The target was a YqcC-like domain-containing protein from Vibrio, possibly a single domain of a longer chain, and the binder was a nanobody (VHH).

Target sequence: MTAATKLPLLLQQLEQQMRQCSLWSDVSPSDEALASVEPFAIDSLQPEEWLQWIFIVKINAMMDAQMSLPKGFAIHPYFGEVWKNEADKAELLVTIQSIDEVCA

Starting nanobody: EVQLVESGGGVVQPGGSLRLSCAASGFTFRYYQMAWYRQAAGIERELIASIGIRGKTAYVDSVKGRFTISRDNSENTMYLQMNSLRAEDTGLYYCARYTLVGTSPDYWGQGTLVTVSS

The predicted pose of the binder on its target:
């Protein structure tokens, strides 16, 4: 399977897992918080807020616009560190690793 | 293909001003955080200013109040207005595009030389 076919499925899985962990929100962070120029918006967003409102939103917008998907980045190192002691997030981390592998 | 082309460098006296431009092509400019880096002789490139997709800016302390980063998404161009230039500002100035997730640069221009000398 190509990155173009795997990534939509991985994002659906990621959202479902985030909902199961009570990490998914219907309320967007402020425009100011979303405008951060720091990596992972570490100065203004929780890890799950960045994942939902920056990463997933941006990838979906690119797919909707039929753009080439981004490559050469990795997010698992960040999430692996911040959730390293949270066993209930183990499946999330596996899905995040799969996203990194597809986008390598 | 992604291209970043800097221009506007030159020789200037201390206290002078220059405006650098970075013309971008081969990608959808408005989706990407951009930055200016500087490399003095014998030193690694250093971040000096960055600008997010919503226009938020950040600067290192040594250039705050003297340099202004800006972008024009309709022209696919980033700018650096440099005022009150000092000898320590001499160096090669690079335009950089960050990865989509904003963690590090993934493309660089060739650089434009700025020389500040009396």
């Amino acid at each position: 399977m190509t990155a173009a076919t795997k990534l939509p499925l991985l994002l659906q899985q990621l959202e479902q897992q985030m909902r199961q962990c009570s990490l998914w929100s219907d309320v967007s962070p402020s425009d100011e918080a979303l405008a951060s120029v720091e990596p992972f918006a570490i100065d203004s967003l929780q890890p799950e807020e960045w994942l939902q409102w920056i990463f997933i939103v941006k990838i979906n917008a690119m797919m909707d616009a039929q753009m080439s998907l981004p490559k050469g980045f990795a997010i698992h190192p960040y999430f692996g560190e911040v959730w390293k002691n949270e066993a209930d997030k183990a499946e999330l981390l596996v899905t995040i690793q799969s996203i990194d592998e597809v986008c390598a | 293909e992604v291209q970043l082309v800097e221009s506007g460098g030159g020789v200037v006296q201390p206290g002078g001003s220059l405006r650098l431009s970075c013309a971008a092509s081969g990608f959808t400019f408005r989706y990407y955080q951009m930055a200016w880096y500087r490399q003095a002789a014998g030193i690694e490139r250093e971040l000096i200013a960055s600008i997010g997709i919503r226009g938020k800016t950040a600067y290192v302390d040594s250039v705050k109040g003297r340099f202004t980063i800006s972008r024009d998404n309709s022209e696919n161009t980033m700018y650096l207005q440099m005022n009150s230039l000092r000898a320590e500002d001499t160096g090669l100035y690079y335009c950089a595009r960050y990865t989509l997730v904003g963690t590090s640069p993934d493309y660089w221009g060739q650089g434009t030389l700025v020389t500040v000398s009396s």

The site on the target combined helices and loops. The helices contributed D31, L34, A35, W50, F55, K58 and M62, among others, and the loops contributed V37, F40, D43, P70 and F73. Residues are numbered sequentially along each chain, without an antibody numbering scheme. All structures and effects on binding came from computed models of the complex, and none was measured.

In the starting nanobody, T28 and Y31 of CDR1 lay against target M67, and Q33 hydrogen-bonded to the backbone of target V37. In CDR2, R54 formed a salt bridge with target D31, while K56 rested on target A35 and V37. CDR3 set L100, V101 and T103 against a largely hydrophobic surface. Each candidate was made from, and compared with, the best design so far, called the parent.

The first candidate, T103I, had lower predicted affinity than the starting design. Threonine at this CDR3 position had rested on target F40, but the isoleucine variant could not be placed reliably on the target. A larger, more hydrophobic side chain apparently offered no advantage, despite the aromatic neighbour.

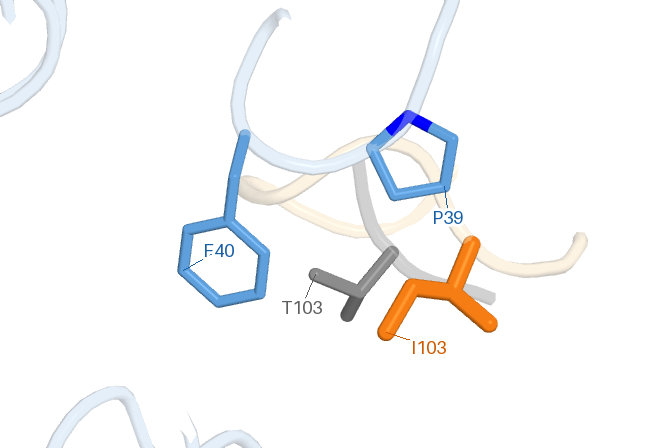
T103I beside target P39 and F40, with the old side chain in gray, the new one in orange and target residues in blue. In every panel, a dashed line is a polar contact in that particular model; a bond that most other predictions lack is treated as absent in the text.

Y31F+K56W also lowered predicted affinity. The pair altered both the CDR1 contact with target M67 and the CDR2 contact with target A35 and V37. No dependable binding mode emerged, and this candidate alone could not show which mutation was responsible.

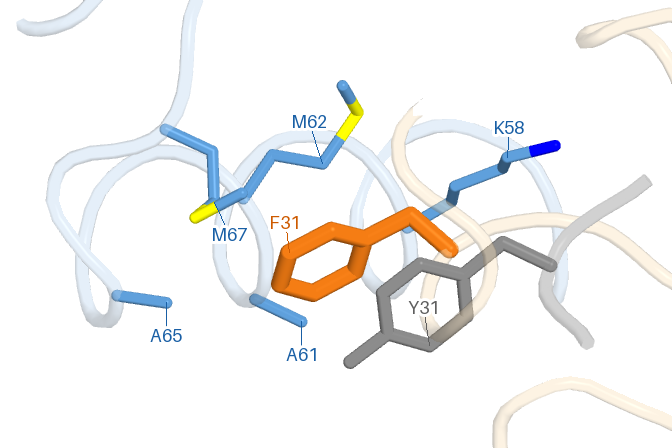
The Y31F mutation of the pair, with target K58, A61, M62 and M67.

With K56I, predicted affinity again fell below that of the parent. Lysine had reached along target A35 and V37, whereas the isoleucine variant gave an uncertain complex. The position may have needed the length, flexibility or charge of lysine.

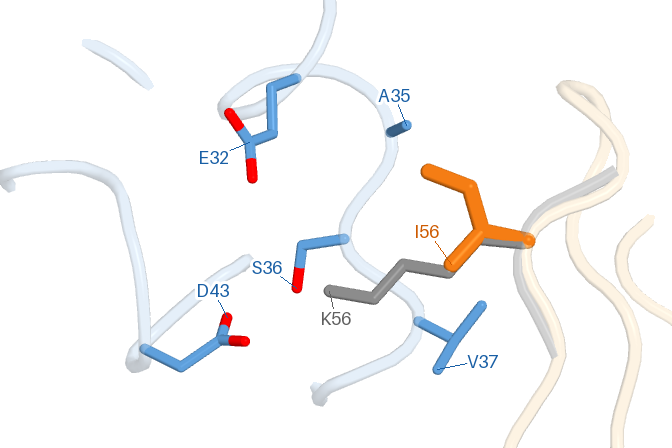
K56I laid onto the parent's pose, near target A35, V37 and D43.

Y31F alone raised predicted affinity, and this candidate became the parent. Tyrosine had contacted only target M67. Phenylalanine, lacking the hydroxyl, also lay against A61 and M62, and its backbone hydrogen-bonded to target K58. The less polar ring probably settled more easily beside the methionines. The result also implicated K56W in the earlier pair's decline.

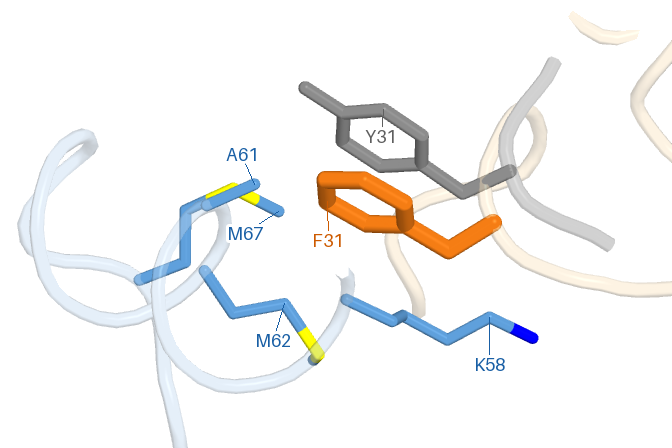
Y31F with target K58, A61, M62 and M67.

I53A+V101L gave much lower predicted affinity. In the parent, I53 of CDR2 only grazed target K58, while V101 of CDR3 sat among target W50, F55, F73 and I75. Crowding of that pocket was a plausible cause, but the candidate had no trustworthy pose and the two effects could not be separated.

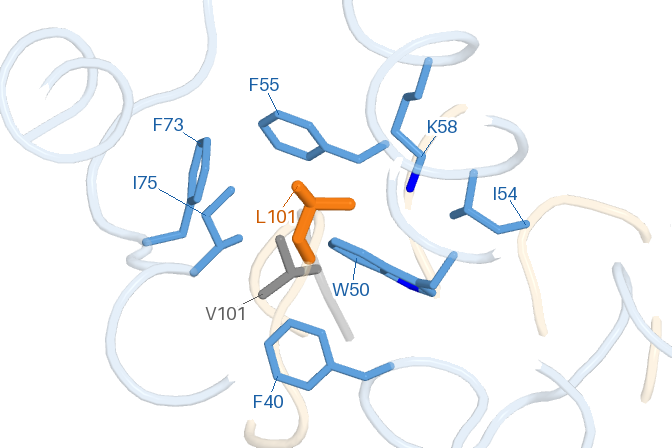
V101L overlaid on the parent's pose, among target W50, F55, F73 and I75.

Predicted affinity dropped sharply with T99S. This CDR3 threonine had made only glancing contact with target G72 and F73, yet removing its methyl group left the binding mode unresolved. The contacts did not explain so large an effect.

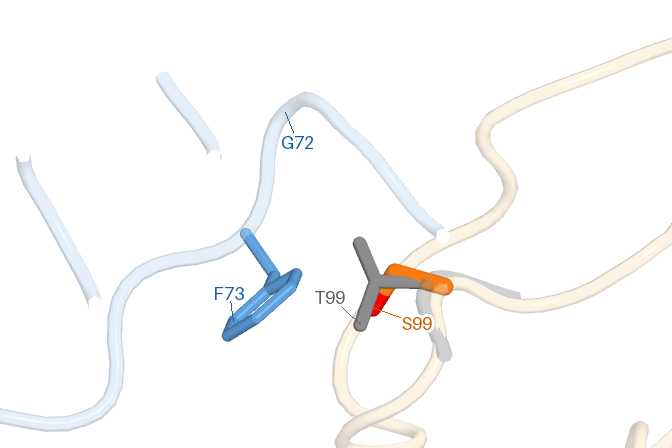
T99S next to target G72 and F73.

Q33Y likewise produced far lower predicted affinity. Glutamine had lain against target V37 and hydrogen-bonded to its backbone, and with tyrosine no reliable complex was obtained. A rigid, bulky ring presumably could not reproduce the bond made by the flexible amide.

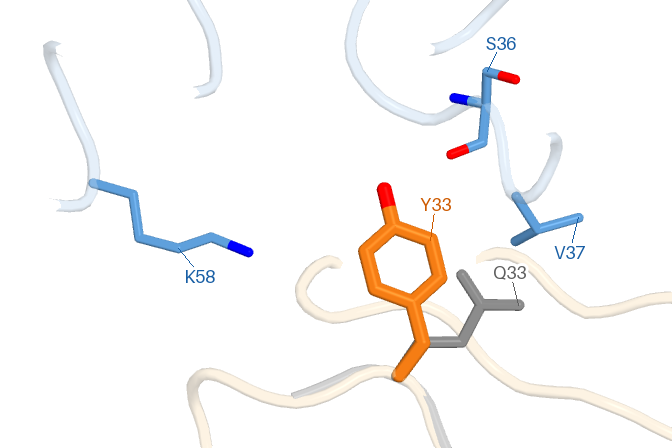
Q33Y superimposed on the parent's pose, with target S36, V37 and K58.

T99N gave higher predicted affinity and was carried forward. Asparagine merely brushed target G72, where threonine had brushed both G72 and F73, but binder F31 gained a contact with target K58. The benefit may therefore have been indirect, arising from the shape of CDR3 or the seating of the nanobody.

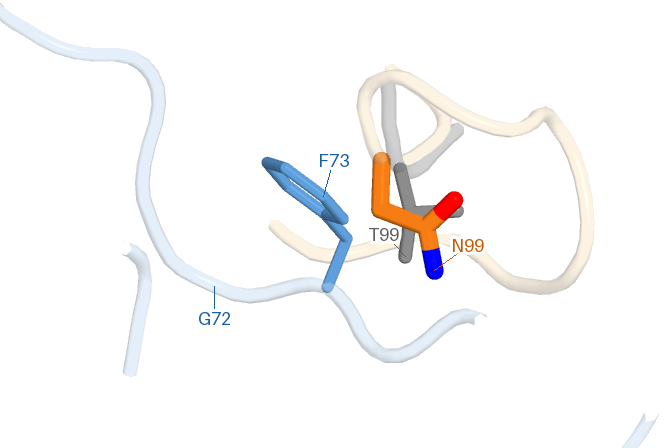
T99N alongside target G72 and F73.

At the same position, N99F lowered predicted affinity. Phenylalanine engaged target K58, I59, M62, P70 and F73 and made a backbone hydrogen bond to K58, but the nanobody moved on the target. Binder L100 now reached target W50 and F55, and binder R54 bonded to the backbone of target D31. Meanwhile, binder T28 lost target M67, and F31 lost both its bond and its packing with target K58. The new contacts apparently did not repay the rearrangement.

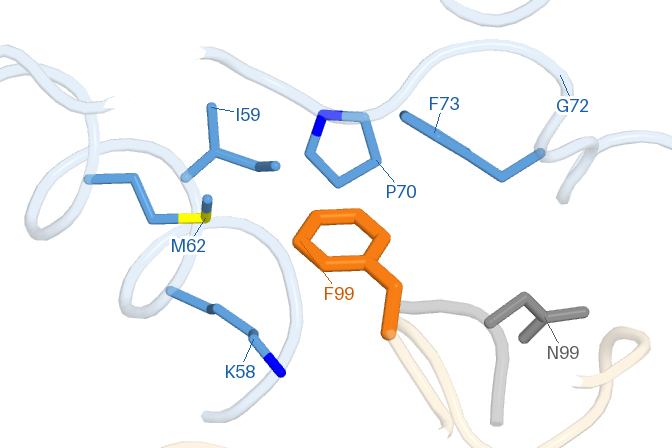
N99F with target K58, I59, M62, P70 and F73.

The K56S candidate was lower in predicted affinity than its parent. Serine kept the contact with target A35 and added a hydrogen bond to its backbone, but no longer reached V37. Binder F31 also lost its packing against target K58. A short polar residue seemed an inadequate substitute for the long lysine.

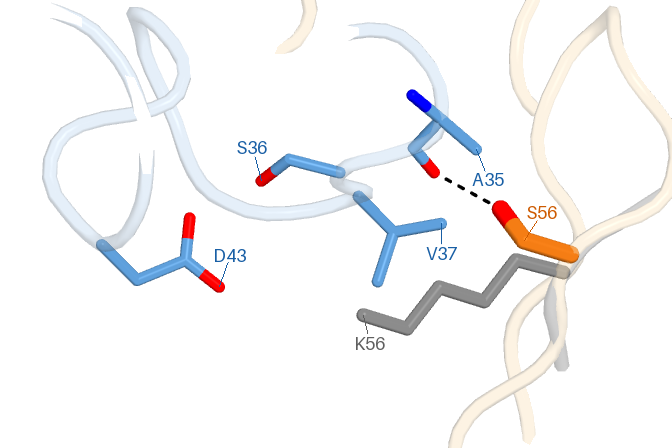
K56S near target A35, S36, V37 and D43.

Q33Y, tried again in the parent that now carried N99, once more left predicted affinity much lower. The glutamine that bonded to the backbone of target V37 was gone, and the nanobody's placement became uncertain. The repeat suggested that the penalty was not peculiar to one background.

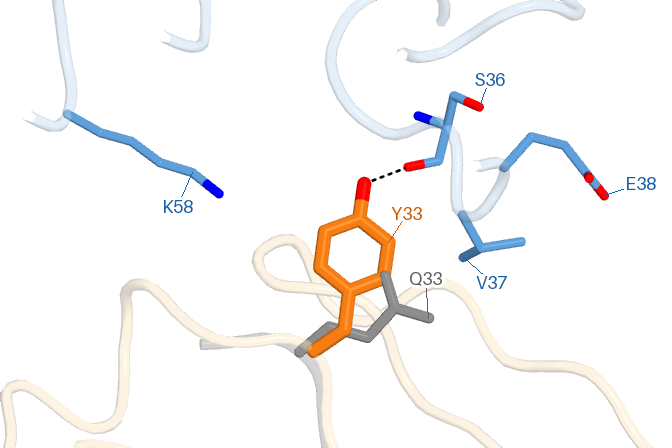
Q33Y beside target S36, V37, E38 and K58.

Predicted affinity rose with L100V, which was retained. Like leucine, valine at this CDR3 position touched target K58, M62, P70 and F73 and made a backbone hydrogen bond to K58. Elsewhere, binder K56 lost contact with target V37. These contacts did not account for the gain, although a compact, β-branched residue may have steadied the loop.

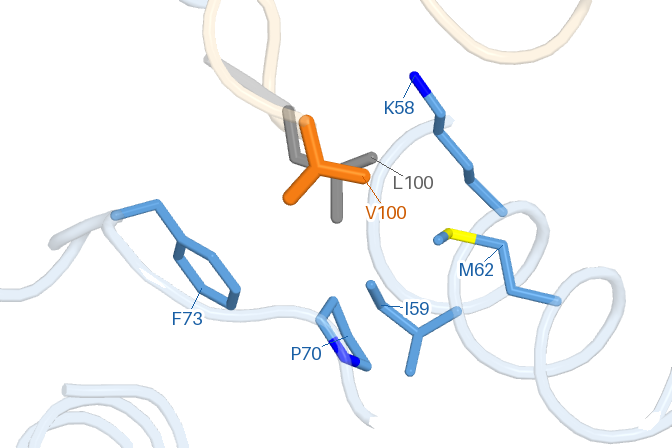
L100V among target K58, M62, P70 and F73.

F31E+I51H yielded higher predicted affinity and became the new parent. Glutamate gave up phenylalanine's contacts with target A61, M62 and M67 and its backbone bond to K58, which it now only skimmed. Histidine in CDR2, like the isoleucine before it, scarcely reached target V37. Around them, binder S50 and K56 came against target V37, and K56 formed a salt bridge with target D43. In exchange, binder T28 lost target M67, T103 lost target P39, and V100 lost its backbone bond to target K58. The interface appeared to lean more on CDR2, but neither mutation could be credited alone.

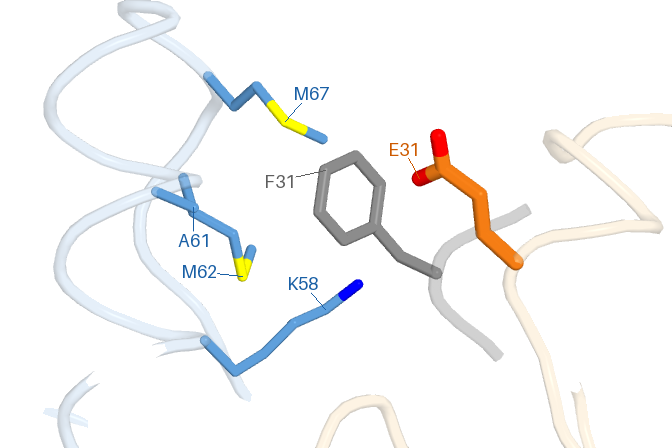
The F31E mutation of the pair, with target K58, A61, M62 and M67.

E31L lowered predicted affinity greatly. Leucine recovered the contact with target M67 and the backbone bond to target K58, but the salt bridge between binder K56 and target D43 disappeared. Glutamate thus mattered in this background despite its slight contact, perhaps through attraction to the positive K58 or by favoring an orientation that allowed the salt bridge.

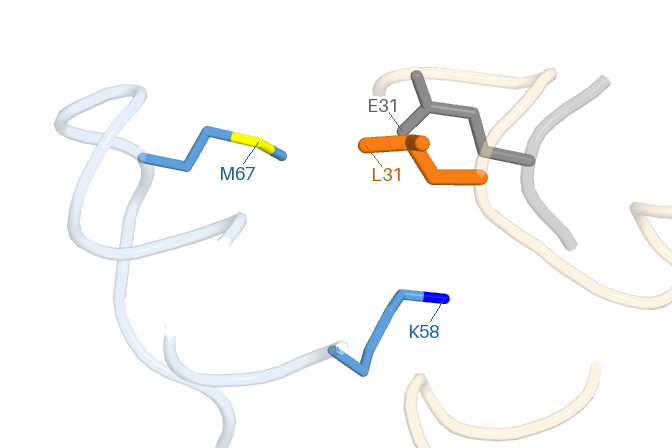
E31L next to target K58 and M67.

For V101Y, predicted affinity was far below the parent's. Tyrosine kept valine's partners, target W50, F55 and F73, and extended to K58 and P70. Its bulk and polar hydroxyl were probably ill suited to a hydrophobic pocket that valine already filled.

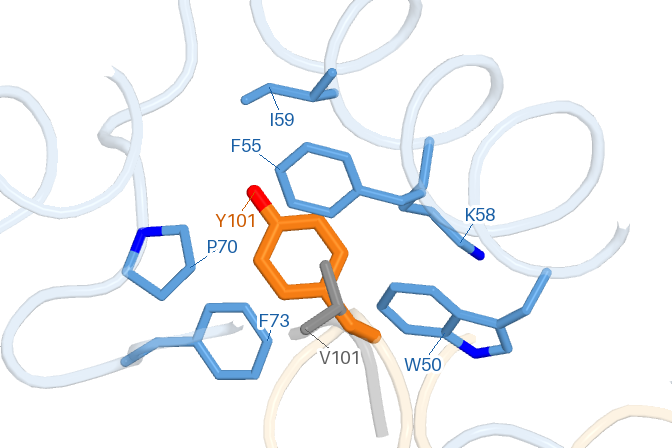
V101Y among target W50, F55, K58, P70 and F73.

V101L on its own also gave lower predicted affinity, though the loss was smaller than with tyrosine. Leucine retained the same aromatic partners and added target K58, while binder K56 lost contact with target A35. Together, the variants at this position suggested a pocket with little room to spare.

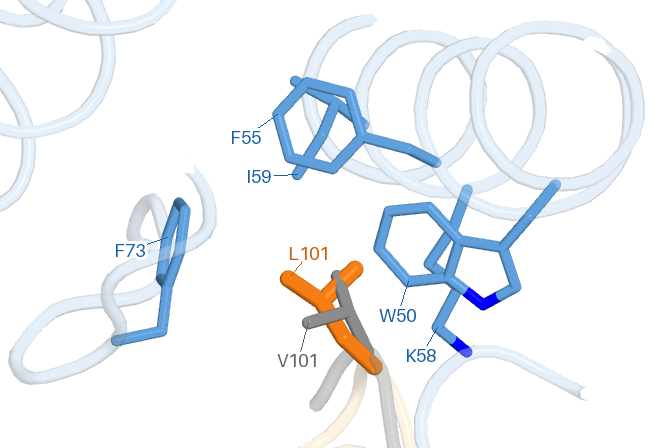
V101L with target W50, F55, K58 and F73.

N99L brought a steep fall in predicted affinity. Asparagine had by this stage come to rest on target F73, whereas the leucine variant could not be positioned with any certainty. Since the two residues are similar in size, the polarity or backbone preferences of asparagine may have been what mattered.

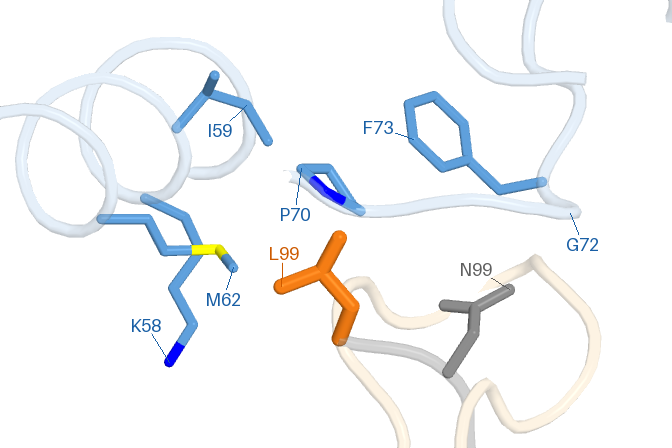
N99L near target K58, M62, P70, G72 and F73.

T103V resulted in much lower predicted affinity. Valine touched target F40 and W50 just as threonine had, but binder V101 lost its contact with W50. Because the mutation essentially exchanges a hydroxyl for a methyl group, the hydroxyl may have helped position CDR3, a reading consistent with T103I.

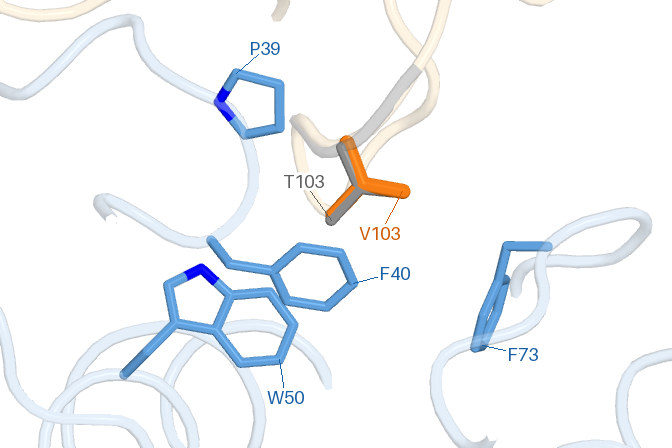
T103V beside target P39, F40, W50 and F73.

The best design of the series was therefore the candidate produced by F31E+I51H. It differed from the start by Y31E+I51H+T99N+L100V, had far higher predicted affinity, and formed a confidently modelled interface.

Final nanobody: EVQLVESGGGVVQPGGSLRLSCAASGFTFREYQMAWYRQAAGIERELIASHGIRGKTAYVDSVKGRFTISRDNSENTMYLQMNSLRAEDTGLYYCARYNVVGTSPDYWGQGTLVTVSS

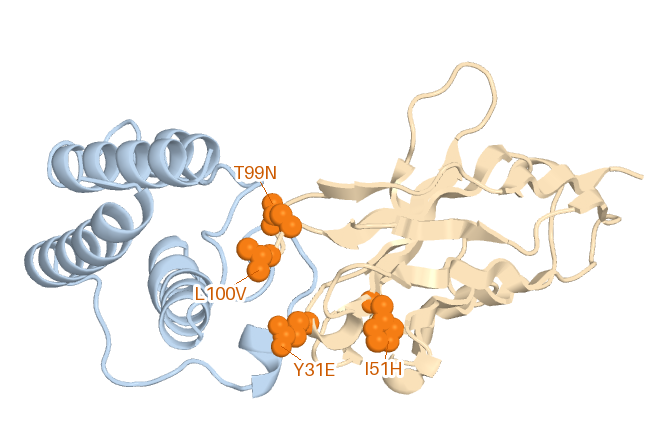
The whole final complex, with the target in pale blue, the binder in pale orange and the side chains that differ from the start as orange spheres.

Overall, the predictions favored a binder that met the target's hydrophobic surface with compact CDR3 side chains: V100 against target K58 and M62, V101 among target W50, F55 and F73, and T103 against target F40 and W50. Larger residues at 100 and 101, and purely hydrophobic ones at 103, were disfavored. At binder position 99, beside target F73, asparagine was preferred to threonine, while serine, leucine and phenylalanine each lowered predicted affinity.

Along the target stretch from L34 to D43, the predictions favored long polar side chains: glutamine at binder position 33 to bond with the backbone of target V37, and lysine at 56 to span target A35 and V37 and pair with D43. Tyrosine at 33 and short or hydrophobic residues at 56 were the substitutions to avoid. Binder S50 and R54 also supported this side of the interface, but were never varied. At binder position 31, phenylalanine was preferred to tyrosine, and glutamate accompanied by H51 was preferred to phenylalanine with I51. Additional contacts were in themselves a poor guide, since several candidates that gained them at one position gave up interactions elsewhere and had lower predicted affinity.